Interviewer: The target is a DUF721 domain-containing protein from a Candidatus Rokubacteria bacterium: MAEPIRLGDLLTRVPGLDAGLREARLVRAWPEIAGAASARSRAEAIEAGVLRVSVDSSGWLHRLTLEEPRLLARCRAIAPEVNVRAIRFHLASPALGTSPDAVPGAPGAEGEVSP

The starting design is a 94-residue minibinder: MNLPLGKEVAREAIALLQRIARRPGLSPEGRREANELIAGFRRFLRRADRYERTRGQMPSAEAREEELRRIKFDFNMNSYLAQEYMPALRRAAQ

The two are predicted to dock like this:
């Protein structure tokens, strides 16, 4: 059973991987950070110290933006070594490749009915 | 990130994971996890290849840097998942 160990060794050849793994761990920890709000949001990436989070609705976007200082403090408590400076929230984009209606003008690409 | 190096590592990782996924007696869970990692490294490779083909047509250095950060993050996330799955992959290959 050597292949999984060799996979780990292989991945460490990439410079800066340790820092990247810590960032990835923080992104995976979003449910612990956000609690119930993680049902309506998803941490996507860290870019230049900014954690980017997509949110399902404008109501949740507003609520989470107001809670940013508290959520940021929790990010820093969980992963102080990542040095997260801010959390940026945005509405989830249905047009990207992660949406079934990413094709421009697709028959099912109706405007979202969200209130 | 050194994109040529990351692509080389991803290709080698896929080869290792394919060998793991083909082992006799691998549990359905282990096979699913190995295949998920393979798909993630392949997605990274497709994004990296697309970036290399289109970078000269991107509107700014900032746009290029932003896309590289996203590509790097894809690699890092899949590498993190690989480490998280590693104990289960060991068990699944017995």
């Amino acid at each position: 059973m050597a292949e999984p160990i060799r996979l780990g060794d292989l991945l460490t050849r990439v410079p800066g991987l340790d820092a990247g793994l810590r960032e990835a761990r923080l992104v995976r920890a979003w449910p612990e950070i956000a609690g119930a709000a993680s049902a309506r949001s998803r941490a996507e990436a860290i870019e230049a110290g900014v954690l980017r989070v997509s949110v399902d609705s404008s109501g949740w976007l507003h609520r989470l933006t107001l809670e940013e200082p508290r959520l940021l403090a929790r990010c820093r408590a969980i992963a102080p070594e990542v040095n997260v400076r801010a959390i940026r929230f945005h509405l989830a984009s249905p047009a990207l490749g992660t949406s079934p209606d990413a094709v421009p003008g697709a028959p099912g690409a109706e405007g979202e009915v969200s209130p | 990130m050194n994109l040529p190096l990351g692509k080389e590592v991803a290709r080698e990782a896929i080869a290792l994971l394919q060998r793991i996924a083909r082992r006799p007696g691998l549990s359905p869970e282990g096979r699913r996890e190995a295949n998920e990692l393979i798909a993630g490294f392949r997605r990274f490779l497709r994004r990296a290849d697309r970036y290399e083909r289109t970078r000269g047509q991107m509107p700014s250095a900032e746009a290029r840097e932003e896309e590289l950060r996203r590509i790097k993050f894809d690699f890092n996330m899949n590498s993190y998942l690989a480490q998280e799955y590693m104990p289960a992959l060991r068990r699944a290959a017995q």

Where do they meet?

Designer: The binder's first and third helices cover a largely helical target surface. There, Leu7, Leu10, Leu11 and Val14 form one hydrophobic patch, and Ala24 and Val27 another, with Arg13, Arg28 and Glu47 nearby. All structures and effects here are computed, not measured.

Interviewer: What do the binder substitutions p.Ala13Lys and p.Arg23Trp do?

Designer: They are predicted to impair binding severely, leaving no reliable pose. Ala13 grazes target Leu7 and Leu10, probably poor company for lysine's charge, while tryptophan cannot keep Arg23's salt bridge to target Glu3. Either could be responsible.

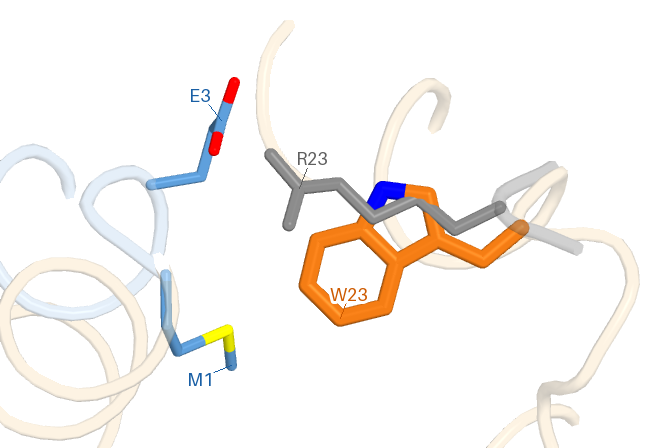
Position 23 with p.Arg23Trp near target Met1 and Glu3, with the old side chain gray, the new one orange and target residues blue. The close-ups each come from a single predicted structure, whose polar contacts are dashed; a bond that most other predictions lack is treated as absent in the text.

Interviewer: And p.Leu5Ile with p.Arg69Ala?

Designer: Predicted binding is essentially unchanged, so neither is kept. Position 5 trades target Arg13 for Val14 and Pro15, and position 69 only brushes target Glu47 before and after.

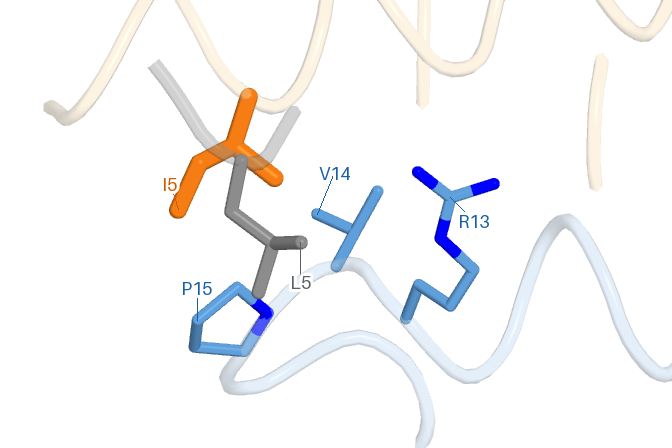
The substitution p.Leu5Ile beside target Arg13, Val14 and Pro15.

Interviewer: What about p.Glu12Lys and p.Leu17Glu?

Designer: This step is predicted to impair binding greatly, and the binder's placement becomes uncertain. Lysine would repel target Arg13, Glu12's salt-bridge partner, and glutamate puts charge where Leu17 meets target Leu7.

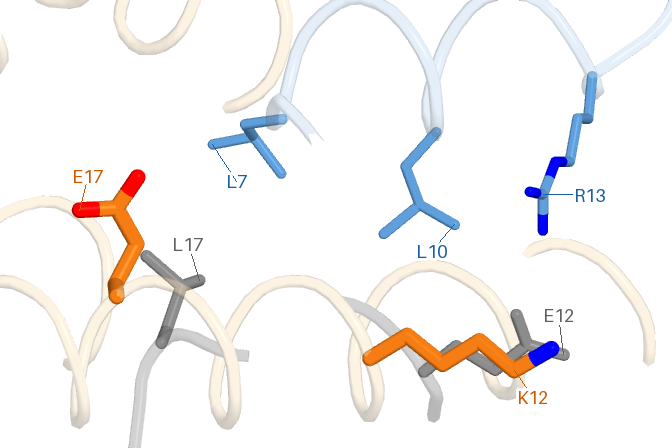
Both p.Glu12Lys and p.Leu17Glu, with target Leu7, Leu10 and Arg13.

Interviewer: How do p.Phe41Tyr and p.Arg69Lys fare?

Designer: The pair is predicted to impair binding, with no dependable pose. Phe41, on the second helix, touches target Leu11, where an added hydroxyl may be unwelcome. Lysine preserves the charge near target Glu47.

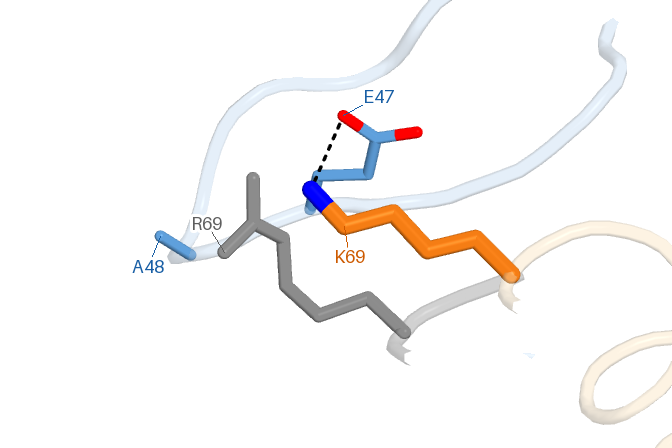
Position 69 with p.Arg69Lys, near target Glu47 and Ala48.

Interviewer: Take p.Glu12Val with p.Phe73Ile.

Designer: Binding is predicted to be heavily impaired, and no convincing pose emerges. Valine cannot pair with target Arg13, and isoleucine probably cannot match Phe73's reach across target Glu23, Ala24, Val27, Glu44 and Ala45.

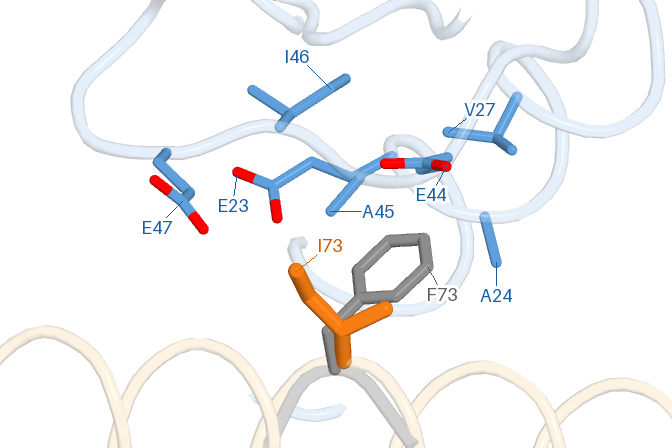
The substitution p.Phe73Ile amid target Glu23, Ala24, Val27 and residues 44 to 47.

Interviewer: What happens with p.Ala13Ile and p.Asn76Ser?

Designer: They are predicted to improve binding greatly, and this becomes the working design. Ile13 rests against target Leu7 and Leu10, which alanine hardly reaches. Ser76 keeps the contact with target Gly20, and its smaller size may let the helices sit closer. Binder Phe75 and Ala82 also gain target Leu17 and Leu7, respectively, though Val9 and Phe41 lose target Leu11. The two substitutions' contributions cannot be separated.

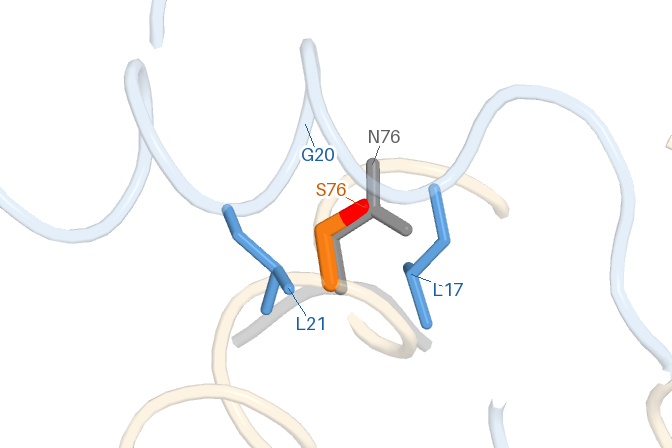
Position 76 with p.Asn76Ser, facing target Leu17, Gly20 and Leu21.

Interviewer: And p.Glu12Phe with p.Arg70Gln?

Designer: These are predicted to impair binding sharply, leaving the pose unresolved. Glutamine removes a positive charge near target Arg52, but phenylalanine sacrifices the salt bridge to target Arg13. Every replacement of Glu12 so far accompanies a large loss, though always alongside another substitution.

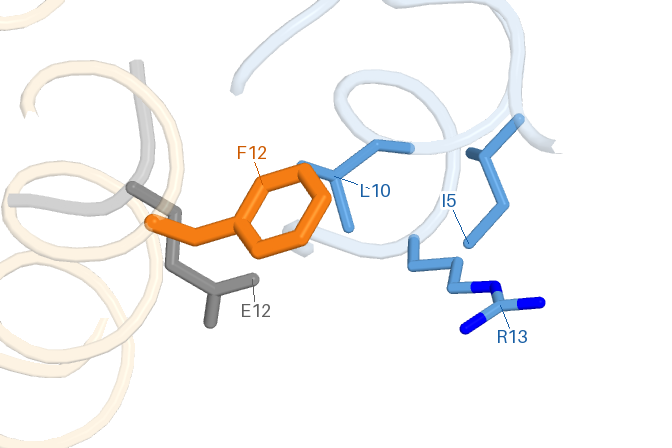
The substitution p.Glu12Phe near target Ile5, Leu10 and Arg13.

Interviewer: What of p.Arg23Glu and p.Ser76Ala?

Designer: Little change in binding is predicted, and the working design stands. Position 23 now lacks a stable target contact with either residue. Alanine meets target Gly20 as serine does, suggesting the hydroxyl is dispensable.

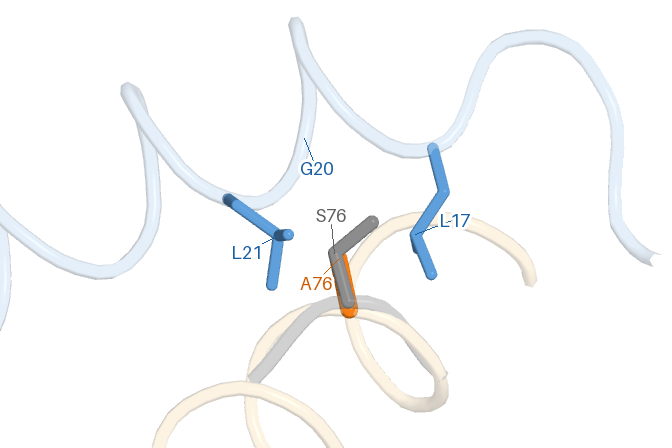
The substitution p.Ser76Ala opposite target Leu17, Gly20 and Leu21.

Interviewer: Consider p.Arg69His and p.Phe75Val.

Designer: Together they are predicted to impair binding badly. In the working design, Arg69 forms a salt bridge with target Glu47; histidine keeps a contact there and hydrogen-bonds to the target's Ile46 backbone. Valine loses Phe75's hold on target Val14 and Leu17, probably because it is too short.

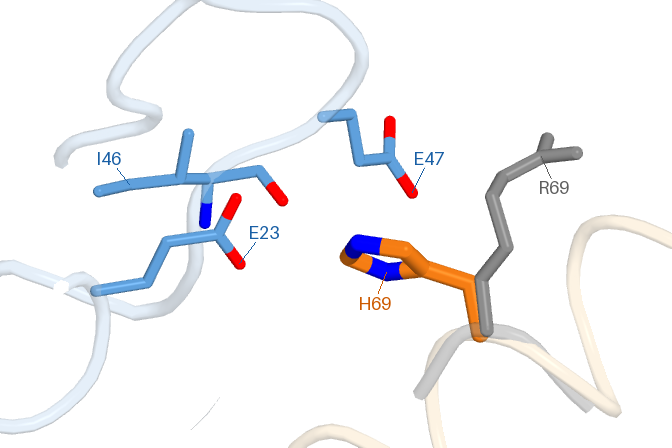
Position 69 with p.Arg69His, beside target Glu23, Ile46 and Glu47.

Interviewer: How about p.Met77Phe with p.Ser79Met?

Designer: The step is predicted to impair binding greatly. Phe77 adds target Arg28 to its Ala24 and Val27 contacts, while position 79 switches from target Leu11 to Leu17. Binder Val9 loses target Arg13 and Val14, so the added bulk may dislodge the first helix.

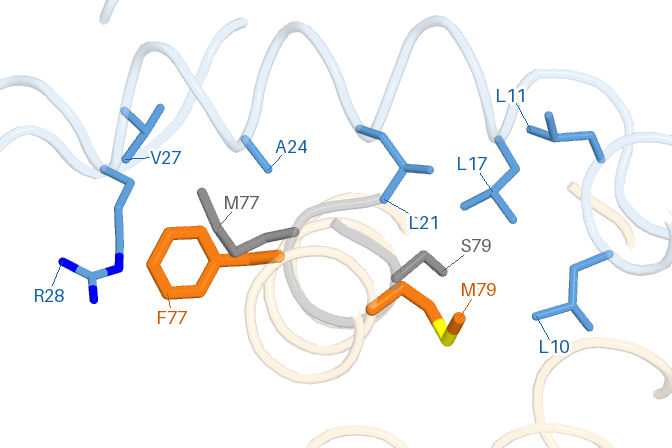
Both p.Met77Phe and p.Ser79Met, with target Leu11, Leu17, Ala24, Val27 and Arg28.

Interviewer: And p.Ser79Thr with p.Leu81Trp?

Designer: Again, binding is predicted to be strongly impaired. Thr79 touches target Leu21 as well as Leu11, and Trp81 stays on target Arg28. However, binder Ile13 loses target Leu10 and Ala82 loses target Leu7, hinting that larger residues disturb the fit elsewhere.

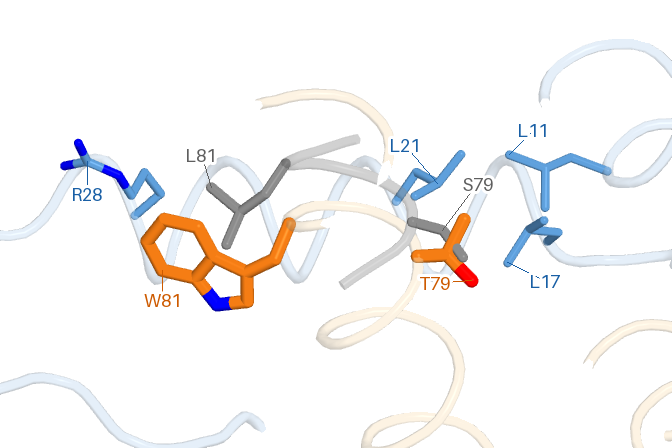
Both p.Ser79Thr and p.Leu81Trp, with target Leu11, Leu17, Leu21 and Arg28.

Interviewer: What comes of p.Glu66Arg and p.Tyr85Lys?

Designer: They are predicted to improve binding, and both enter the working design. Arg66 scarcely touches target Glu47, but replacing glutamate plausibly relieves repulsion. Lys85 gives up tyrosine's hydrogen bond to target Arg28 and puts like charges together, while binder Glu84 gains a salt bridge to that arginine. That bridge also appears in the neutral step with p.Ser76Ala, so it may not explain the gain.

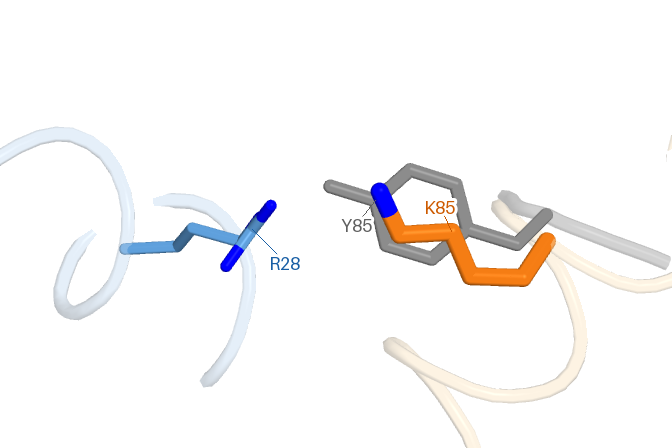
The substitution p.Tyr85Lys beside target Arg28.

Interviewer: What about p.Arg66Lys and p.Tyr80Leu?

Designer: Predicted binding stays about level, and neither is adopted. Lysine remains positive near target Glu47. Leucine keeps Tyr80's contacts with target Ala24 and Arg25 but loses Arg28, so the ring seems unnecessary.

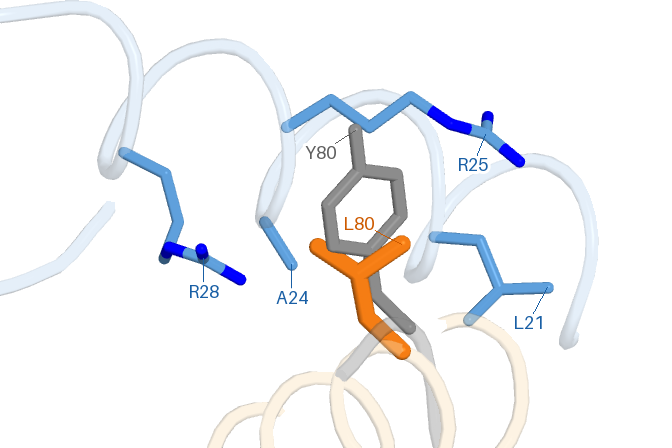
The substitution p.Tyr80Leu near target Leu21, Ala24, Arg25 and Arg28.

Interviewer: And p.Phe73Asn with p.Ala82Ile?

Designer: They are predicted to impair binding severely. Small, polar asparagine only skims target Ala45 and Ile46, abandoning the ring's broad contact. Ile82 still meets target Leu7, but the binder shifts and its Arg70 loses the salt bridge to target Glu47.

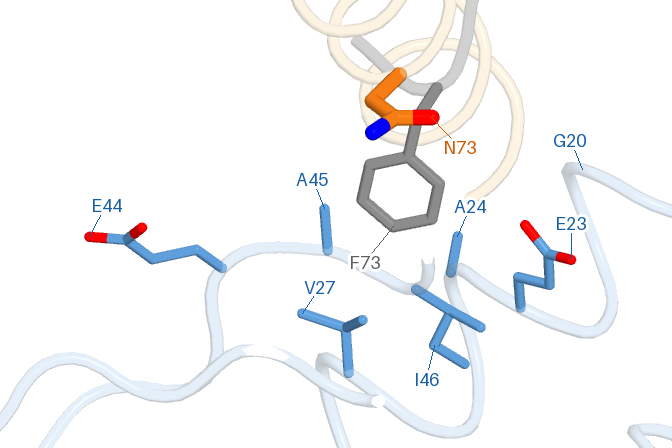
Position 73 with p.Phe73Asn, amid target Glu23, Ala24, Val27, Ala45 and Ile46.

Interviewer: How do p.Arg70Gln and p.Ser79Asn do?

Designer: Binding is predicted to be impaired. Gln70 makes a hydrogen bond to target Glu47 in place of a salt bridge. Asn79 moves from target Leu11 to Leu17, the pose slips, and binder Glu8 and Val9 lose target Arg13. This fits limited room at position 79, without isolating it.

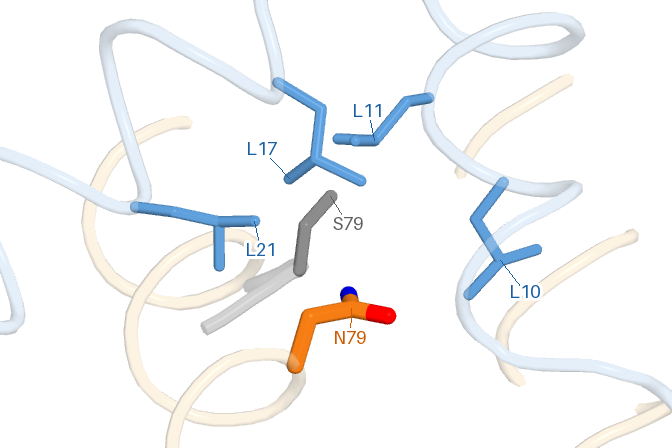
The substitution p.Ser79Asn among target Leu10, Leu11, Leu17 and Leu21.

Interviewer: And p.Glu8Gln with p.Val9Gln?

Designer: These are predicted to impair binding greatly. Neutral Gln8 loses the salt bridge to target Arg13. Gln9 keeps target Arg13 and Val14 but loses Leu10, and its amide probably suits that oily patch poorly.

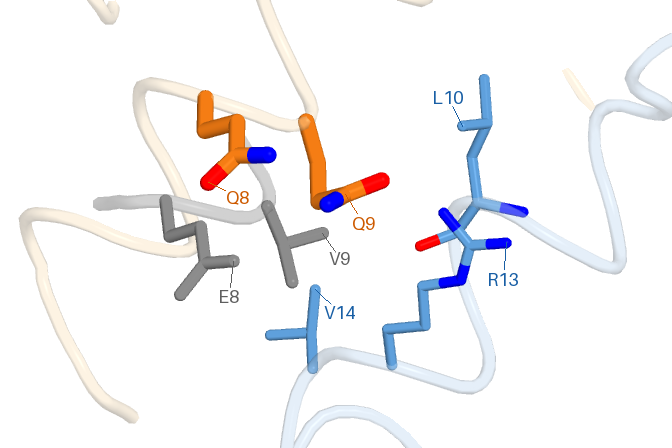
Both p.Glu8Gln and p.Val9Gln, with target Leu10, Arg13 and Val14.

Interviewer: Which design ranks highest overall?

Designer: The one carrying p.Ala13Ile, p.Asn76Ser, p.Glu66Arg and p.Tyr85Lys. It is predicted to improve binding greatly over the start, with a confidently modelled interface: MNLPLGKEVAREIIALLQRIARRPGLSPEGRREANELIAGFRRFLRRADRYERTRGQMPSAEARERELRRIKFDFSMNSYLAQEKMPALRRAAQ

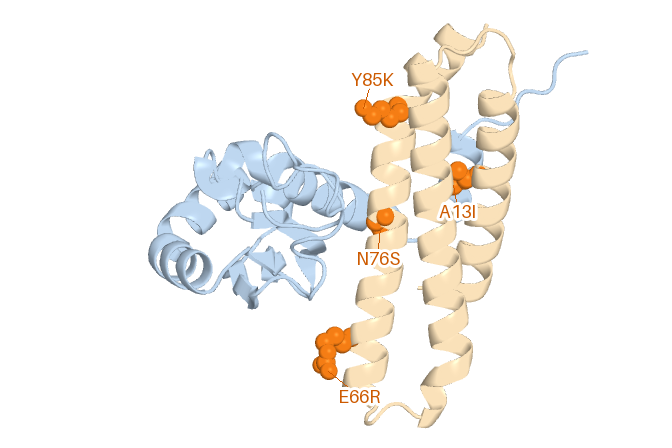
The final complex, with the target pale blue, the binder pale orange and the substituted side chains as orange spheres.

Interviewer: What does this target want from a binder?

Designer: With the caveat that every substitution comes paired, the predictions favor hydrophobic residues at binder positions 9 and 13 against the target's leucine patch. They favor phenylalanine at 75 over target Val14 and Leu17, and at 73 over target Ala24 and Val27. Small residues suit 76, facing target Gly20, and 79, facing target Leu11, while 80 accepts tyrosine or leucine.

Around that core, they favor glutamates at 8 and 12 for target Arg13, and positive residues at 66 and 70 near target Glu47. They disfavor charged or amide groups against the leucines, shrinking either phenylalanine, enlarging Ser79 and giving up the salt bridges to target Arg13.